# Nanobody substitutions against a Coa1 family protein

The target was the cytochrome c oxidase assembly factor Coa1 family protein from Empedobacter stercoris.

Target sequence: MNRLTSNSDVMKHAMNIINHNPEIRQKLGTDIETDGMYIGNISISNNKGEANITVPIKGTKGTGSAIIVGKKEFDKWIYEKIAVQIDETGEVIQIEKVKE

Starting nanobody, numbered sequentially along the chain: EVQLVESGGGLVQPGGSLRLSCAASGRSISDFNTAWFRQAPGQEREFVAGILSRIDTTLYADSVRGRFTNSRDNSKNTLYLQMNSLRAEDTAVYYCAAASPGRIRGFYRAEKYDYWGQGTLVTVSS

The two are predicted to dock like this:
Amino acid sequence: MNRLTSNSDVMKHAMNIINHNPEIRQKLGTDIETDGMYIGNISISNNKGEANITVPIKGTKGTGSAIIVGKKEFDKWIYEKIAVQIDETGEVIQIEKVKE
Amino acid sequence: EVQLVESGGGLVQPGGSLRLSCAASGRSISDFNTAWFRQAPGQEREFVAGILSRIDTTLYADSVRGRFTNSRDNSKNTLYLQMNSLRAEDTAVYYCAAASPGRIRGFYRAEKYDYWGQGTLVTVSS
Repeated sequence: MNRLTSNSDVMKHAMNIINHNPEIRQKLGTDIETDGMYIGNISISNNKGEANITVPIKGTKGTGSAIIVGKKEFDKWIYEKIAVQIDETGEVIQIEKVKE
Repeated sequence: EVQLVESGGGLVQPGGSLRLSCAASGRSISDFNTAWFRQAPGQEREFVAGILSRIDTTLYADSVRGRFTNSRDNSKNTLYLQMNSLRAEDTAVYYCAAASPGRIRGFYRAEKYDYWGQGTLVTVSS
């Protein structure tokens, strides 16, 4: 169930990007972290990987869900989509052109 | 309100394929998060695949990933579930469901969906 903690690199990296987004911080606050199990797929083989997941998240001001779509190539995660939907309002905040 | 009608179920041998359809009427499927669930005898409804409308993202349960393809055709107001490499454990009644797109927490849980079709039976048997 939590066997994918060995693949926590993608989750840590995505949460860091989310925590540095000003719009998301305004809605969810600080210290944003996962708040339950993700659904979807994270797979890594050699230096390649893919992720297509949704996971509940919480911060100091509220809760939501993160949607993470990306690939890992040559030890770097390249995200095609990182978005957060805010539970309270239903608002979706998309993070464009994420490189970290 | 939206009305959902599933079709395409039937009897198929292991390794075979079926395509399920979910025709919607009343409102556009693009206004909803949509999902396929299935229920085997004596079991609770299980999430199979879904589309998060506001983000236009399709997600799959681990048990079907790589074998099933979930898609939609907005011009026909219809969802499709292409099921390949079918196994005996895929035997179930398959349901199409729709929910408001305003919240995706718990998207995989059946109780979060407001509109349901009547279901279509898929039997995988030799």

Every structure and binding outcome here was predicted by computation, and none was measured.

## Round 1: Y108F

We began in the nanobody's CDR3, where Y108 rested against target I39. The substitution Y108F removed only its hydroxyl. Predicted binding was reduced, and the complex could no longer be modelled reliably. The ring survived, so the contact with I39 did not explain the loss.

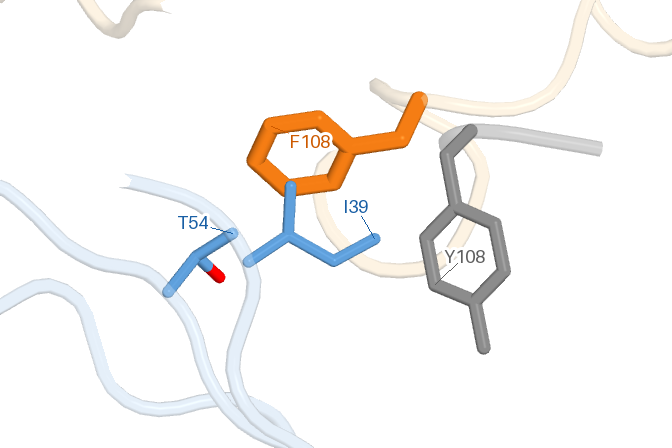
Y108F near target I39 and T54, with the old side chain gray, the new one orange and target residues blue. Dashes in these pictures mark polar contacts in a single prediction; the text goes by what most predictions agree on, which may be fewer bonds.

## Round 2: R103Q+I104D

Also in CDR3, R103 touched target D87, while I104 lay against target S65, I67 and Q85, hydrogen bonding to Q85 through its backbone. With R103Q+I104D, the modelled interface deteriorated, leaving no dependable pose. Losing a positive charge and adding a negative one near D87 may have hurt, as may losing isoleucine's nonpolar surface.

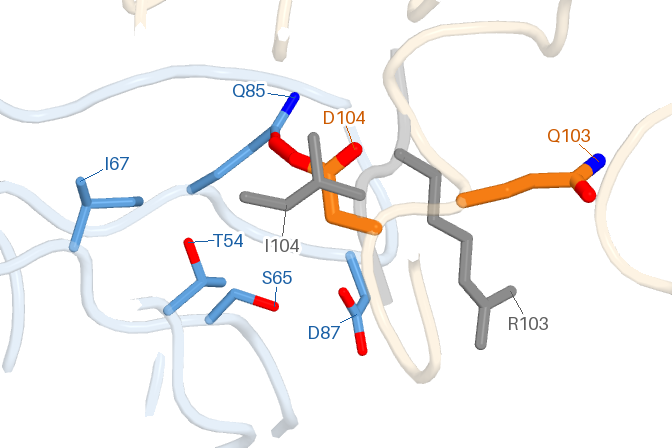
R103Q+I104D with target T54, S65, I67, Q85 and D87.

## Round 3: D56S

Over in CDR2, D56 only grazed target K81. Would so marginal a residue matter? D56S reduced predicted binding, and the nanobody's placement became uncertain. Direct contacts offered little explanation, though aspartate may have attracted the lysine from a distance or supported the loop.

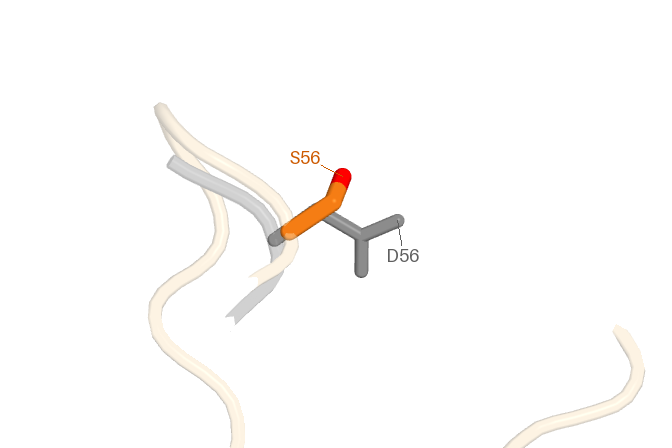
D56S, with no target residue near enough to draw.

## Round 4: R54H+R105M

This round replaced two arginines. In CDR2, R54 hydrogen bonded to the backbone of target G90 and leaned on V92. In CDR3, R105 formed salt bridges with target D35 and D87, touched P56, and hydrogen bonded to the backbones of I57 and G64.

Under R54H+R105M, predicted binding was reduced, and no trustworthy pose emerged. Methionine cannot form salt bridges and histidine lacks arginine's reach, so either could have been responsible.

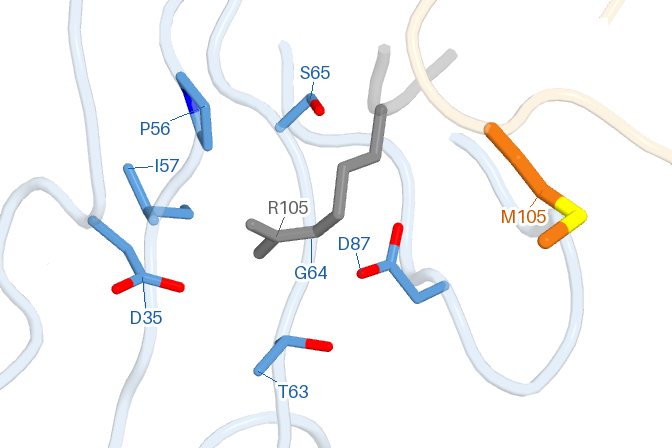
R105M overlaid on the earlier design's pose, with target D35, P56, I57, G64 and D87 among the residues drawn.

## Round 5: R54N+R105I

The same arginines, one reaching target G90 and the other D35 and D87, next underwent R54N+R105I. The modelled interface deteriorated, again without a reliable pose. Both pairs suggested that a long, positively charged side chain mattered at one or both positions.

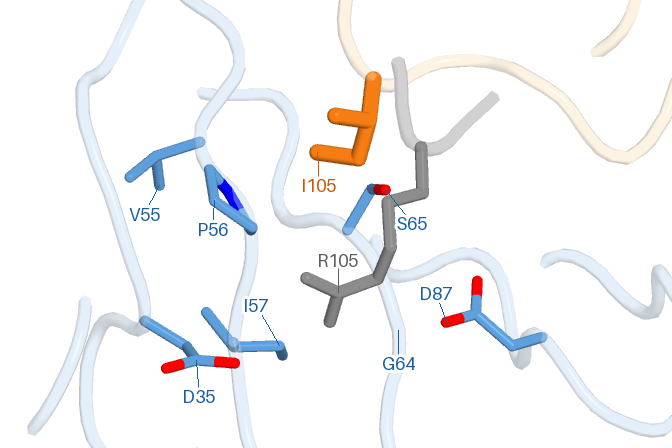
R105I beside target D35, P56, I57, G64 and D87.

## Round 6: I55G

In CDR2, I55 nestled against target I67, K81 and V92, with its backbone hydrogen bonded to K81. I55G removed the side chain entirely. Predicted binding was reduced, and the binding geometry became doubtful. Glycine probably left this largely nonpolar patch uncovered and loosened the loop.

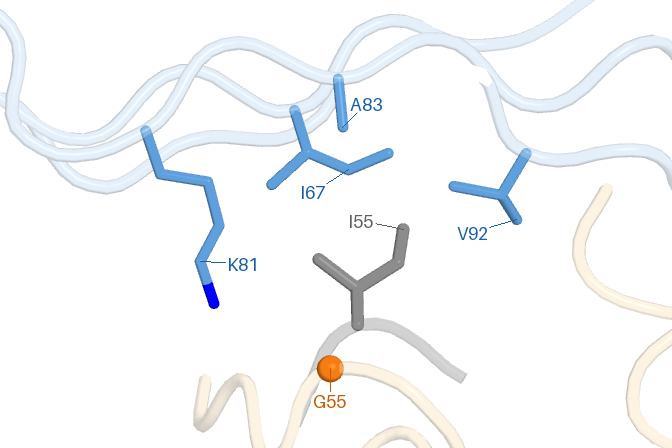
I55G overlaid on the earlier design's pose, with target I67, K81, A83 and V92.

## Round 7: T57N

Nearby in CDR2, T57 hydrogen bonded to target K81. With T57N, the modelled interface improved, and this became the baseline.

N57 bonded to target N52 instead, and the pose shifted. Binder L52 gained target T54, and binder R54 gained Q85 and G90. Meanwhile, binder F47 left target I39, and binder L59 left N52 and I53. The longer amide, able to donate and accept hydrogen bonds, may have allowed a better overall seating.

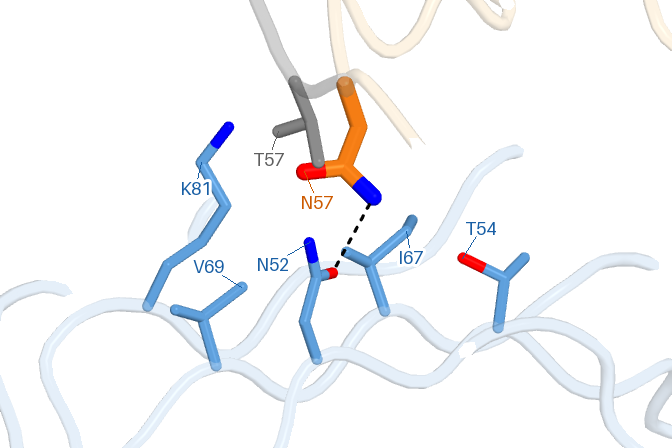
T57N among target N52, T54, I67, V69 and K81.

## Round 8: G102F+Y108R

Back in CDR3, the backbone of G102 now bonded to target Q85, while Y108 touched target I39 and bonded to the backbone of G40. G102F+Y108R reduced predicted binding relative to the new baseline and left the pose unresolved. The phenyl ring might have fitted poorly, or arginine might have been unwelcome beside I39; the pair could not distinguish these.

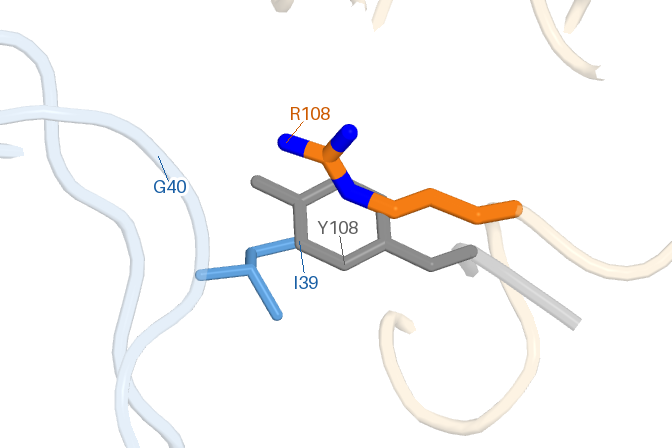
Y108R near target I39 and G40.

## Round 9: N57P

N57P replaced the CDR2 asparagine that bonded to target N52. The modelled interface deteriorated sharply, with no credible pose remaining. Proline has no hydrogen-bonding side chain and restricts the backbone, so it probably both removed the bond and distorted the loop.

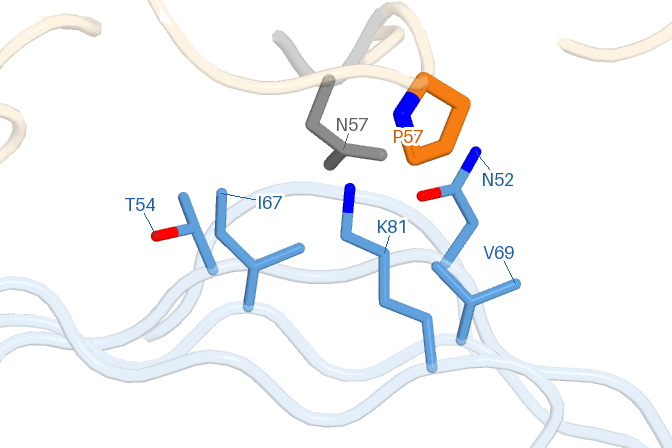
N57P with target N52, T54, I67, V69 and K81.

## Round 10: L59I+Y108M

L59, in CDR2, and Y108, in CDR3, both met target I39 and G40. After L59I+Y108M, predicted binding was essentially unchanged, and the baseline stayed.

I59 kept both neighbours, while M108 kept I39 without the hydrogen bond to G40. Binder R54 also lost its packing with target Q85 and G90. Apparently, neither the tyrosine ring nor its bond was indispensable here.

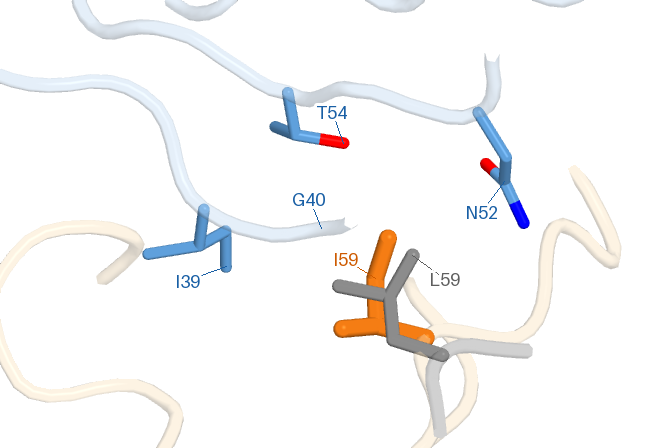
L59I near target I39, G40, N52 and T54.

## Round 11: F32Y+L52I

F32, in CDR1, had no consistent target contact, whereas L52, in CDR2, lay against target I39 and T54. Predicted binding improved with F32Y+L52I, and both were carried forward.

Y32 likewise made no lasting contact, and I52 merely brushed target I67 and Q85. The pose moved again: binder R54 traded packing with Q85 and G90 for V92, and binder L59 left G40 to regain target N52 and I53. The benefit may have come indirectly through loop positioning, with neither substitution separable from the other.

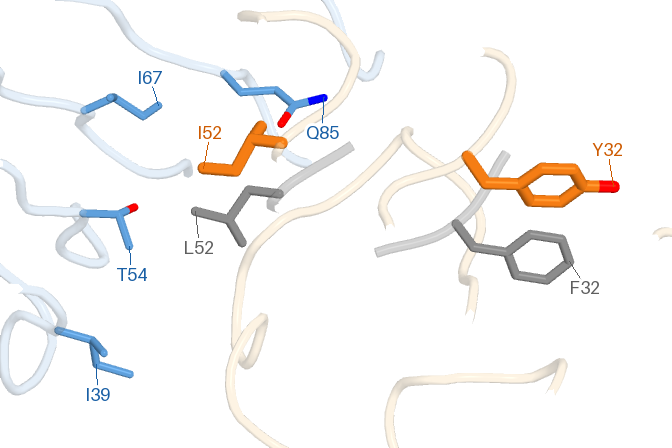
F32Y+L52I with target I39, T54, I67 and Q85.

## Round 12: R103Y

In CDR3, R103 rested on target D87 and bonded to its backbone. R103Y left predicted binding about the same and was not adopted.

Tyrosine preserved those interactions and spread onto target Q85 and G90. The backbone bond to Q85 passed from binder P101 to I104, while binder I55 lost target V92 and binder R65 lost its bond to N41. Gains and losses seemingly cancelled, and a charge at 103 appeared optional.

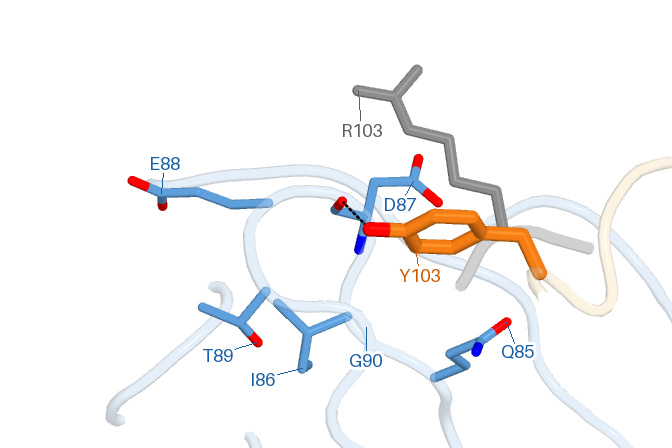
R103Y beside target Q85, D87 and G90.

## Round 13: G102K

By now, G102 in CDR3 only skimmed target Q85, I86, D87 and G90. G102K improved the modelled interface and entered the baseline.

Both K102 and binder I104 gained backbone hydrogen bonds to target Q85. Lysine formed no salt bridge, so it may have steadied the loop or complemented nearby acidic residues at a distance. Phenylalanine, in round 8, had come with a second substitution and offered no clean comparison.

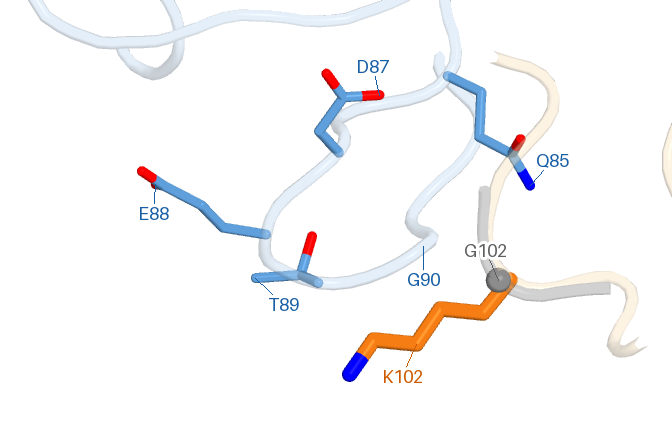
G102K near target Q85, D87, E88, T89 and G90.

## Round 14: I55Q+R105Y

In CDR2, I55 now covered target I67, K81, A83 and V92. In CDR3, R105 held its salt bridges to target D35 and D87 and its bonds to the I57 and G64 backbones. With I55Q+R105Y, predicted binding was greatly reduced.

Q55 retained only I67, and Y105 only bonded to the backbone of D35. The pose shifted, and binder R54 lost target G90 and V92. New contacts, including a salt bridge from binder D56 to target K81, did not compensate. A polar residue on a nonpolar patch and a neutral one between aspartates were both plausible causes.

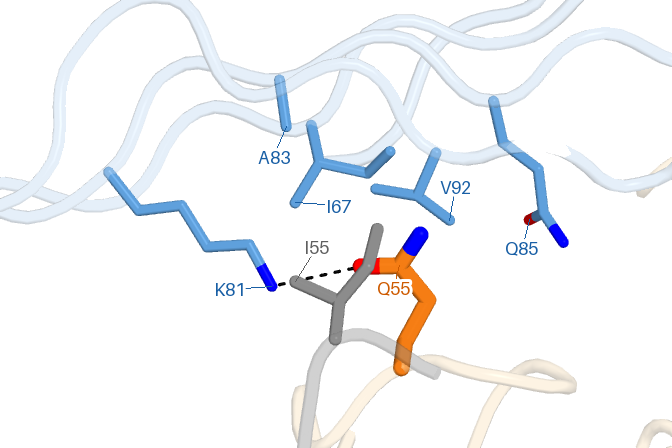
I55Q with target I67, K81, A83, Q85 and V92.

## Round 15: I55L+R103Y

I55L+R103Y exchanged that same CDR2 isoleucine for its isomer and replaced CDR3's R103, then only lightly touching target Q85 and D87. The modelled interface deteriorated.

L55 kept target I67, K81 and A83 but missed V92, and Y103 settled against D87. Binder N57 lost target I67, and binder D62 lost its bond to N41. Since R103Y alone had been neutral, leucine's shape was the likelier cause, although the baseline had changed in between.

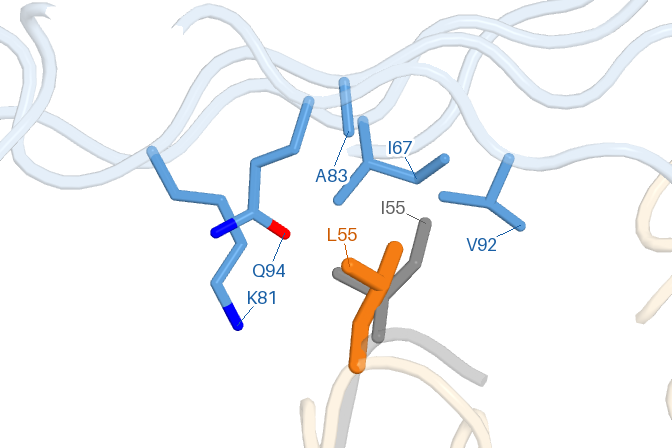
I55L with target I67, K81, A83, V92 and Q94.

## Round 16: Y108D+D114A

Within CDR3, Y108 touched target I39, while D114 had no regular target partner. Y108D+D114A improved predicted binding markedly, giving a new baseline.

D108 still touched I39, A114 made no steady contact, and binder I104 lost its backbone bond to target Q85. These contacts did not explain the gain. Relocating a negative charge might have changed the loop's preferred shape, but neither substitution was tested alone.

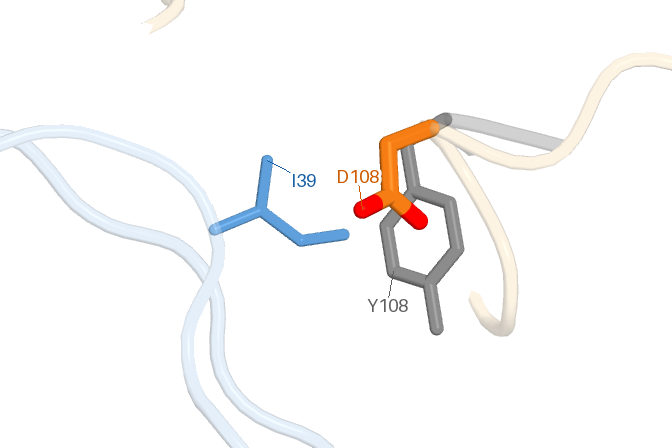
Y108D beside target I39.

## Round 17: D108L

D108L put a nonpolar side chain in place of the CDR3 aspartate touching target I39. Predicted binding was reduced, so aspartate stayed.

L108 kept I39, which binder L59 and F107 now also touched. However, L59 lost target I53 and T54, and binder D62 lost its bond to N41. Extra packing around I39 may have drawn the nanobody away from more useful contacts.

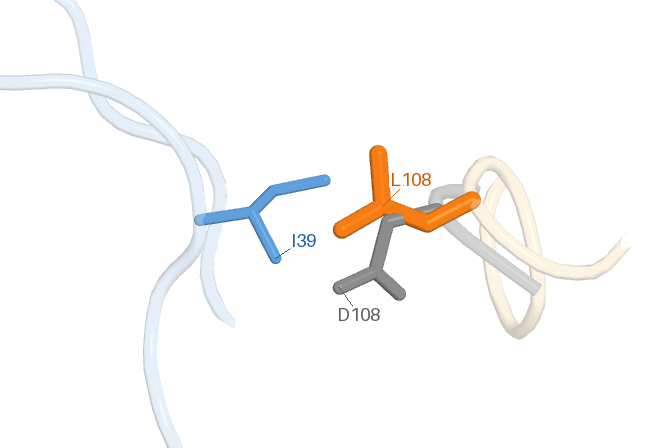
D108L beside target I39.

## The resulting design

The best design came from round 16 and carried F32Y+L52I+T57N+G102K+Y108D+D114A. Its predicted binding was greatly improved over the start, and its interface was modelled with confidence.

Final sequence: EVQLVESGGGLVQPGGSLRLSCAASGRSISDYNTAWFRQAPGQEREFVAGIISRIDNTLYADSVRGRFTNSRDNSKNTLYLQMNSLRAEDTAVYYCAAASPKRIRGFDRAEKYAYWGQGTLVTVSS

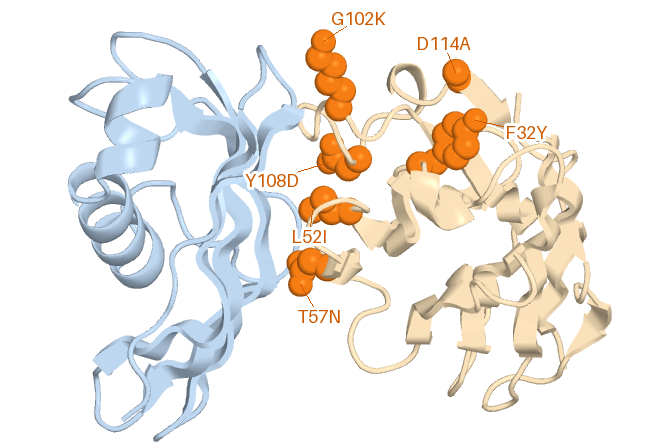
The whole complex, with the target pale blue, the nanobody pale orange and side chains differing from the start as orange spheres.

## What the predictions favored

In CDR2, the predictions favored isoleucine at 55 over target I67, K81, A83 and V92, and asparagine at 57 bonding to target N52. Binder R54 reached target G90 and V92, T58 and L59 lined the strand around target N52, and D56 mattered despite minimal contact. Framework Y60, D62 and R65 met target N41, with D62 also pairing with target R3.

In CDR3, they favored lysine at 102, with backbone bonds from 101 and 102 to target Q85, nonpolar I104 against target I67, and arginine at 105 between target D35 and D87. The cases for R54, I104 and R105 rested on contacts and paired substitutions. Position 103 tolerated tyrosine, and at 108 aspartate beat leucine despite its nonpolar neighbour.

The predictions argued against glycine at 55, serine at 56, proline at 57, phenylalanine at 108, and giving up the positive charge at 105. They also favored judging the whole pose, since added local packing did not reliably improve it.